Scientist: The target is a four helix bundle protein from the PVC group.

Target sequence: MYRYTLEAIKFIDELPKEKTSETIGNQLLRSATSIGANMVEANAASSRRDYTNFFNYALKSANETKFWLGLLRDSGKADKNRANKLLKETTEIANILASSILTLKGKR

Starting minibinder: NLVDEVDRMFALLLIQIYVRNKRIVKEDADDDDDDDDDDDDDGASFLARRLRGLRRLKRNIKRYIRRQGGPDNEELLRILDAL

A model of the two together, with the target as the first chain:
Amino acid sequence: MYRYTLEAIKFIDELPKEKTSETIGNQLLRSATSIGANMVEANAASSRRDYTNFFNYALKSANETKFWLGLLRDSGKADKNRANKLLKETTEIANILASSILTLKGKR
Amino acid sequence: NLVDEVDRMFALLLIQIYVRNKRIVKEDADDDDDDDDDDDDDGASFLARRLRGLRRLKRNIKRYIRRQGGPDNEELLRILDAL
Repeated sequence: MYRYTLEAIKFIDELPKEKTSETIGNQLLRSATSIGANMVEANAASSRRDYTNFFNYALKSANETKFWLGLLRDSGKADKNRANKLLKETTEIANILASSILTLKGKR
Repeated sequence: NLVDEVDRMFALLLIQIYVRNKRIVKEDADDDDDDDDDDDDDGASFLARRLRGLRRLKRNIKRYIRRQGGPDNEELLRILDAL
């Protein structure tokens, strides 16, 4: 996770110096760094409600990150291979978060 | 190096998440056996979903640990498999 976040930061720093690339890059930075931060918060949570909520927040951030990476790839602003590598890693993290939520979700 | 050490801490955090989630599912299953209204809705469908989630969680954590590499990964995978 930490290496993934550092790779995302490097990817963002190497984006074209254009207003649209910088704007999307700022959103990507916020969402990508939030994934790990929310997982750490979940581990420190004392209540089951807070525990589950932090996984929901982390998954939201992971899905947001996939959207921004896809935009940068498909707009031609980022290297396709690097974007796809980060997308694959983000998807693996999202799968962990989704399976945790599936386990934790109560009766409805 | 420091990056590898922090990522090992994240791998241990993922294993702790699996252990905590498994405990939550077991405790809830034990409590639900006694007193819930089971006539129309099947509480087993909620348990089946949660057990499916645990199985997927374990598999996804193993895949993540294998991808990271490192000298401790095989020991971490053995610990997780024993759980």

Colleague: All structures and outcomes here are computed predictions, not measurements, and real binding may differ.

Scientist: The first trial makes the replacements D7Y and L57D. Binder Asp7 hydrogen-bonds to the backbone of target Met1, Tyr2 and Arg3 and forms a salt bridge with Arg3, while Leu57 rests on target Ile96 and Ser99. What happens?

Colleague: It ranks lower than the starting design, which remains the template, our running best. Tyr7 keeps only packing against target Arg3, and Asp57 leaves Ile96 to hydrogen-bond with target Ser99 and Thr103. The new bonds probably cannot repay the lost anchoring and hydrophobic contact.

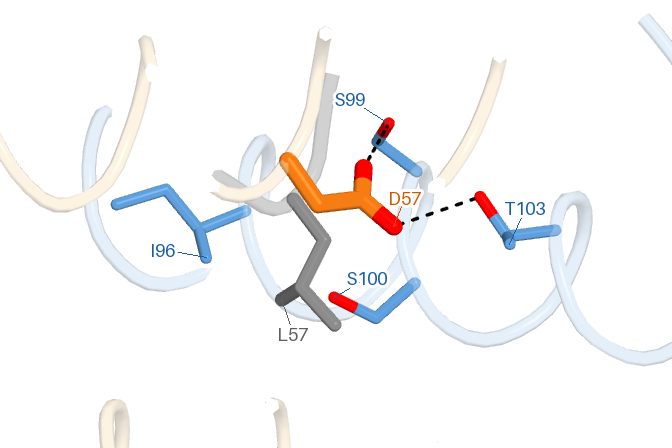
L57D beside target Ile96, Ser99, Ser100 and Thr103, with the old side chain gray, the new one orange and target residues blue. These views use one predicted model apiece and draw its polar contacts as dashes; some don't hold up in repeat predictions, and the text doesn't count them.

Scientist: What about F10R with L57I? Phe10, in the binder's first helix, covers target Met1, Gly36 and Val40, and Leu57, in the second, meets Ile96 and Ser99.

Colleague: That underperforms badly in silico. The binder cannot be placed reliably, so its contacts are unknown. Putting a charge on a nonpolar patch may be costly, but the isoleucine could also contribute.

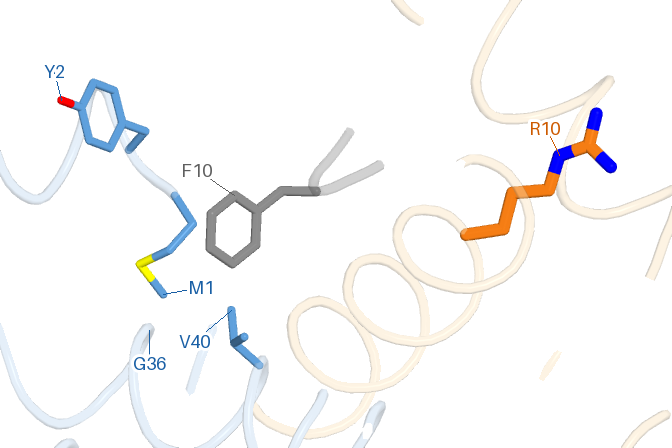
F10R laid onto the template's pose, with target Met1, Tyr2, Gly36 and Val40.

Scientist: Next come I17V and L54Y. Binder Ile17 touches target Phe55, and Leu54 meets target Thr103 through packing and a backbone hydrogen bond.

Colleague: The pair ranks far lower. Val17 still reaches Phe55, but Tyr54 only grazes target Ser99 and Thr103, without the hydrogen bond. Its ring may fit poorly where the helix approaches the target so closely.

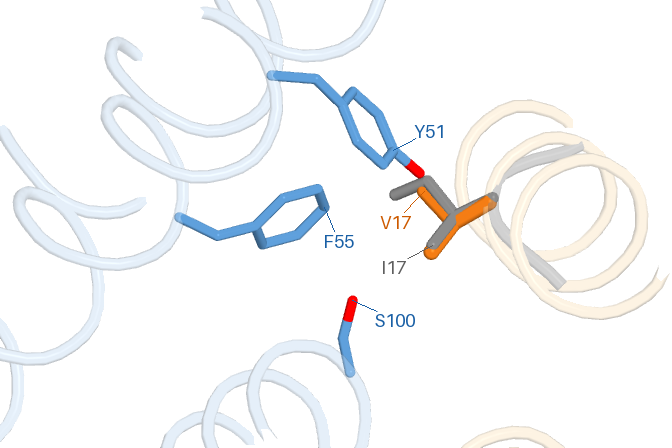
I17V with target Tyr51, Phe55 and Ser100.

Scientist: And I24L with L57I? Binder Ile24 lies against target Arg48, Tyr51 and Leu104, and Leu57 against target Ile96 and Ser99.

Colleague: This ranks far below the template. Leu24 loses Arg48, while Ile57 gives up Ile96 and sits on target Ser99, Ser100 and Thr103. Both replacements only move a branch point, which suggests that shape matters as well as hydrophobicity.

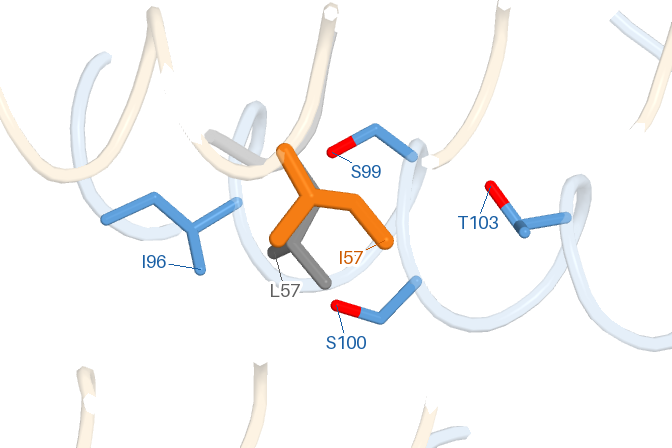
L57I with target Ile96, Ser99, Ser100 and Thr103.

Scientist: How do R20K and I61Q fare? Binder Arg20 leans on target Tyr51 and hydrogen-bonds to the Ala45 backbone, and Ile61 contacts target Ile96.

Colleague: They underperform by a wide margin in silico, with no dependable binding arrangement. Lysine lacks arginine's flat guanidinium group, and glutamine brings polarity to a hydrophobic contact; either could be responsible.

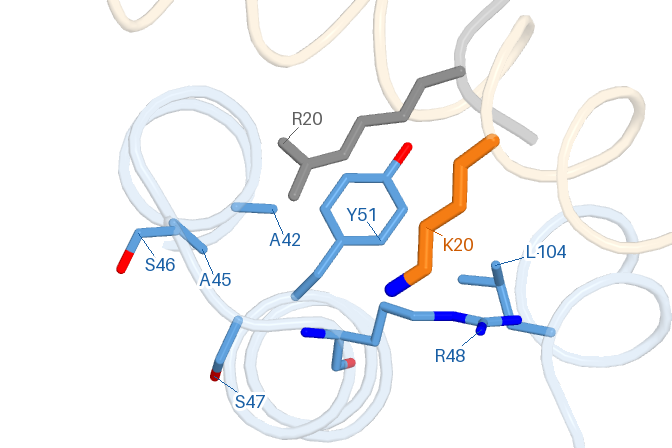
R20K laid onto the template's pose, near target Ala45, Arg48 and Tyr51.

Scientist: Another trial pairs D7I with Y64M. Binder Asp7 holds the target's N-terminal backbone and Arg3, while Tyr64 bonds to the backbone of target Met1 and covers Ile93 and Ile96.

Colleague: It ranks much lower. Ile7 hardly reaches Arg3. Met64 keeps both isoleucines and adds target Glu92, but loses the bond to Met1. Although binder Gln68 picks up bonds to Met1 and Arg3, these apparently cannot replace the original polar network.

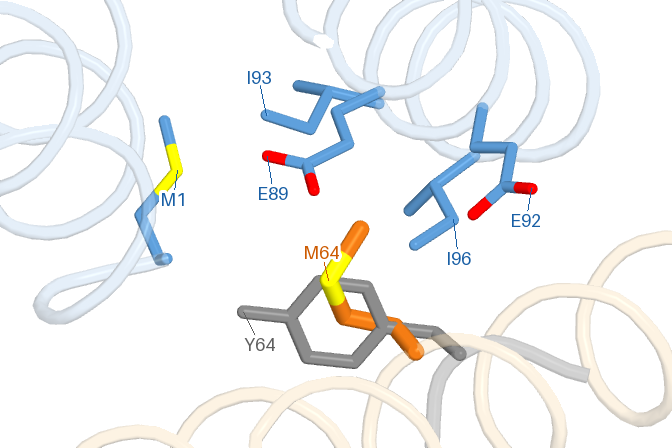
Y64M with target Met1, Glu89, Glu92, Ile93 and Ile96.

Scientist: What of L14K and L54I? Binder Leu14 sits against target Ile96, and Leu54 against target Thr103.

Colleague: The variant ranks far lower, and the prediction settles on no trustworthy complex. A lysine charge beside Ile96 is a plausible cause, as is beta branching close to Thr103.

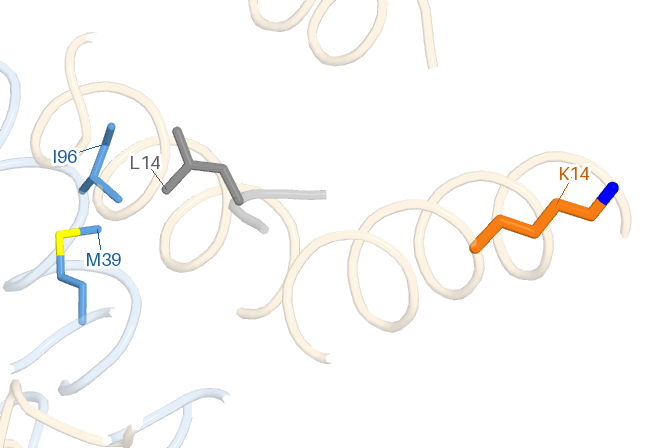
L14K laid onto the template's pose, with target Met39 and Ile96.

Scientist: Then L13N and R67K. Binder Leu13 contacts target Val40 and Asn43. Arg67 forms a salt bridge with target Glu92 and lies against the similarly charged Lys88.

Colleague: This one underperforms in silico. Lys67 keeps the salt bridge and stays near Lys88 without packing against it, while Asn13 loses Val40 and only brushes Asn43. Reduced packing is the likely cost.

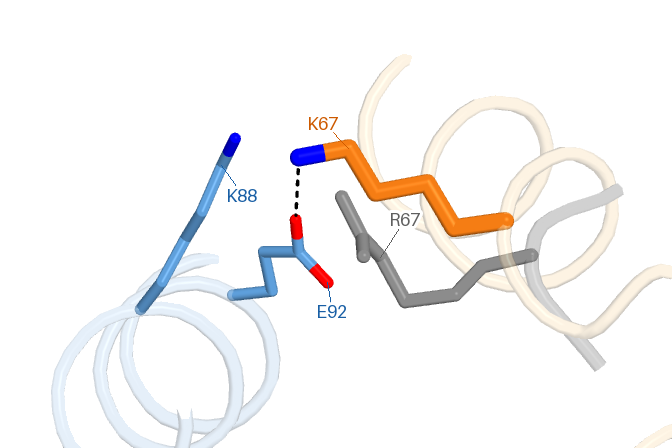
R67K with target Lys88 and Glu92.

Scientist: Suppose L54Y comes with Y64F. Binder Leu54 meets target Thr103, and Tyr64 spans target Ile93, Ile96 and the Met1 backbone.

Colleague: The ranking is far lower, and the binder's placement is too uncertain to read contacts. Phenylalanine has no hydroxyl to offer Met1, but Tyr54 also appeared in an earlier large drop, so the hydroxyl cannot be singled out.

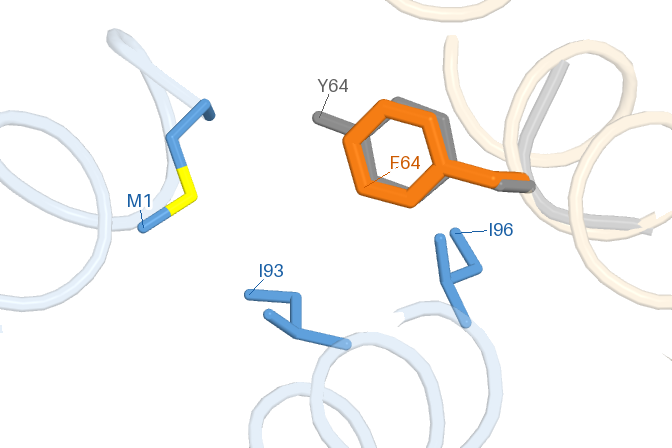
Y64F with target Met1, Ile93 and Ile96.

Scientist: How about R20N and D28F? Binder Arg20 engages target Ala45 and Tyr51, and Asp28 pairs with the charge of target Arg48.

Colleague: They underperform heavily in silico. Asn20 makes only glancing contact with target Asn43 and Tyr51, and Phe28 touches Arg48 without a salt bridge. Binder Arg50 also loses its bond to target Thr103. Shorter reach and lost charge pairing may both matter.

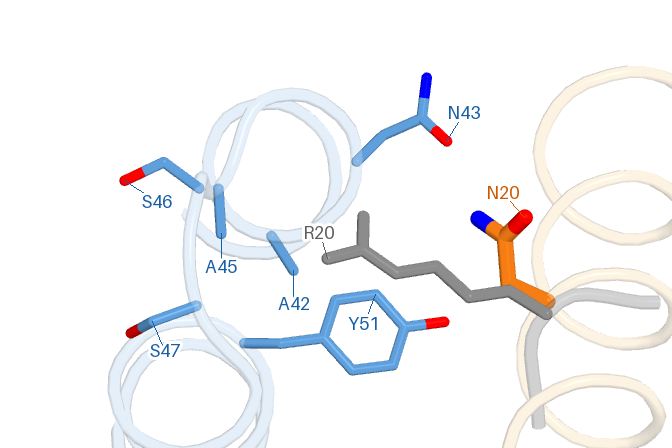
R20N near target Asn43, Ala45 and Tyr51.

Scientist: Now take F10I and R20E. Binder Phe10 covers target Met1, Gly36 and Val40, and Arg20 reaches target Ala45 and Tyr51.

Colleague: That design ranks far lower, and the binder shifts on the target. Ile10 retains only Met1. Glu20 gains a salt bridge with target Arg48, but binder Asn21 loses its hydrogen bond to Tyr51. The new ion pair seemingly does not offset the disruption.

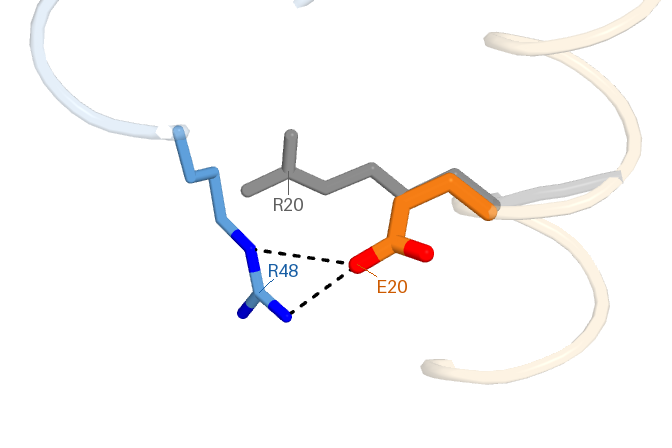
R20E and target Arg48, with the old binder laid onto the new pose.

Scientist: What do D7A and I24M do? Binder Asp7 grips the target's N-terminus, and Ile24 touches target Arg48, Tyr51 and Leu104.

Colleague: They rank lower. Met24 keeps the same partners, though binder Asn21 slips off Leu104, and Ala7 has no lasting contact. Losing aspartate's bonds is the likelier explanation, consistent with the tyrosine and isoleucine variants there.

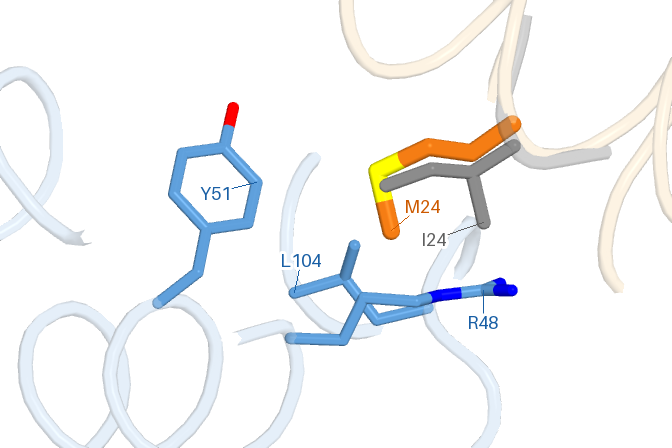
I24M with target Arg48, Tyr51 and Leu104.

Scientist: Next are V6Q and K26R, in the binder's first helix. Val6 rests on target Tyr2, and Lys26 has no stable target contact.

Colleague: This outperforms the template in silico, so both replacements are carried forward. Gln6 still rests on Tyr2, Arg26 remains unengaged, and binder Asp7 stops packing against Tyr2. The contacts do not explain the gain.

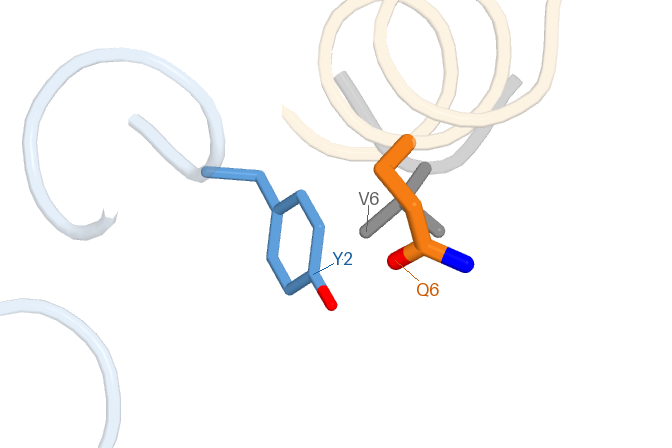
V6Q with target Tyr2.

Scientist: On that template, what about N21Q and F46R? Binder Asn21 hydrogen-bonds to target Tyr51 and touches Thr103 and Leu104. Phe46 lies on target Gly106 and Lys107.

Colleague: The design ranks higher and becomes the template. Gln21 keeps those partners and adds packing and a hydrogen bond with target Ser100. Arg46 leaves Lys107, keeps Gly106 and bonds to the backbone of target Lys105. Longer polar side chains probably reach additional partners, though neither replacement is tested alone.

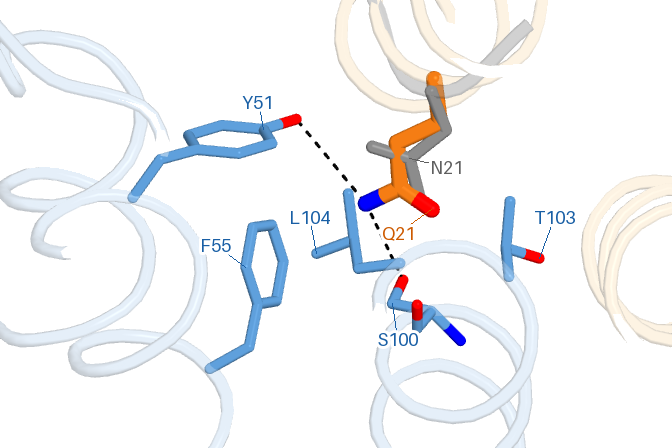
N21Q with target Tyr51, Phe55, Ser100, Thr103 and Leu104.

Scientist: And F10W with R50I? In this template, binder Phe10 touches target Met1 and Met39, while Arg50 lies along target Thr103 and Gly106 and bonds to the Thr103 backbone.

Colleague: It underperforms sharply in silico. Trp10 spreads further, onto target Tyr2, Gly36 and Val40, but Ile50 keeps only Gly106, and binder Arg46 loses its bond to Lys105. The lost backbone bonds may outweigh the added packing, or tryptophan may crowd its neighbors.

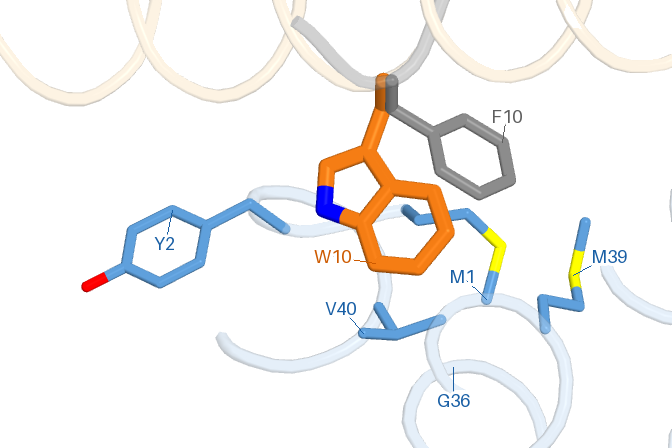
F10W with target Met1, Tyr2, Gly36, Met39 and Val40.

Scientist: What happens with G43E and R56A, in the binder's second helix? Gly43 makes no consistent contact, and Arg56 just skims target Ser99 and Leu102.

Colleague: The ranking is essentially unchanged, and the template stays. Glu43 finds no regular partner, and Ala56 only brushes Ser99, so both positions appear peripheral.

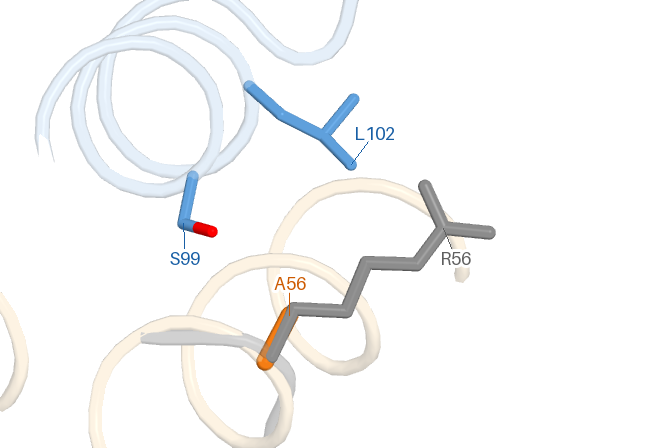
R56A with target Ser99 and Leu102.

Scientist: Which design is best overall?

Colleague: The one carrying V6Q, N21Q, K26R and F46R. It ranks higher than the start, and its interface is predicted with confidence.

Final sequence: NLVDEQDRMFALLLIQIYVRQKRIVREDADDDDDDDDDDDDDGASRLARRLRGLRRLKRNIKRYIRRQGGPDNEELLRILDAL

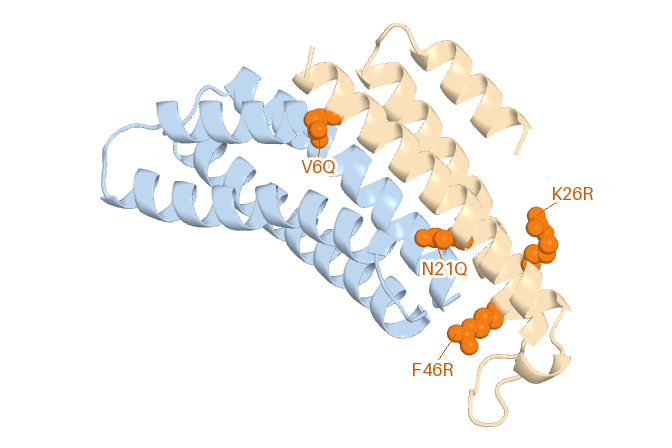
The final complex, with the target pale blue, the binder pale orange and side chains that differ from the start as orange spheres.

Scientist: So what does this target want from a binder?

Colleague: Replacements always came in pairs, so individual preferences are inferences. The predictions favor a closely fitted hydrophobic center: binder Leu14, Leu57, Ile61 and Tyr64 around target Ile96, Phe10 and Leu13 by target Met39, Ile17 on target Phe55, and Leu54 on target Thr103.

Around it, they favor specific polar partners. Binder Asp7 holds the target's N-terminal backbone and Arg3, and Gln21 bridges target Tyr51 and Ser100, with binder Arg20 and Ile24 also against Tyr51. Binder Arg46 and Arg50 bond to the target's C-terminal backbone, while Asp28 and Arg67 complement the charges of target Arg48 and Glu92.

They disfavor charged or polar side chains in the center, removal of the backbone-binding groups, and changes of shape at closely packed positions, even between leucine and isoleucine.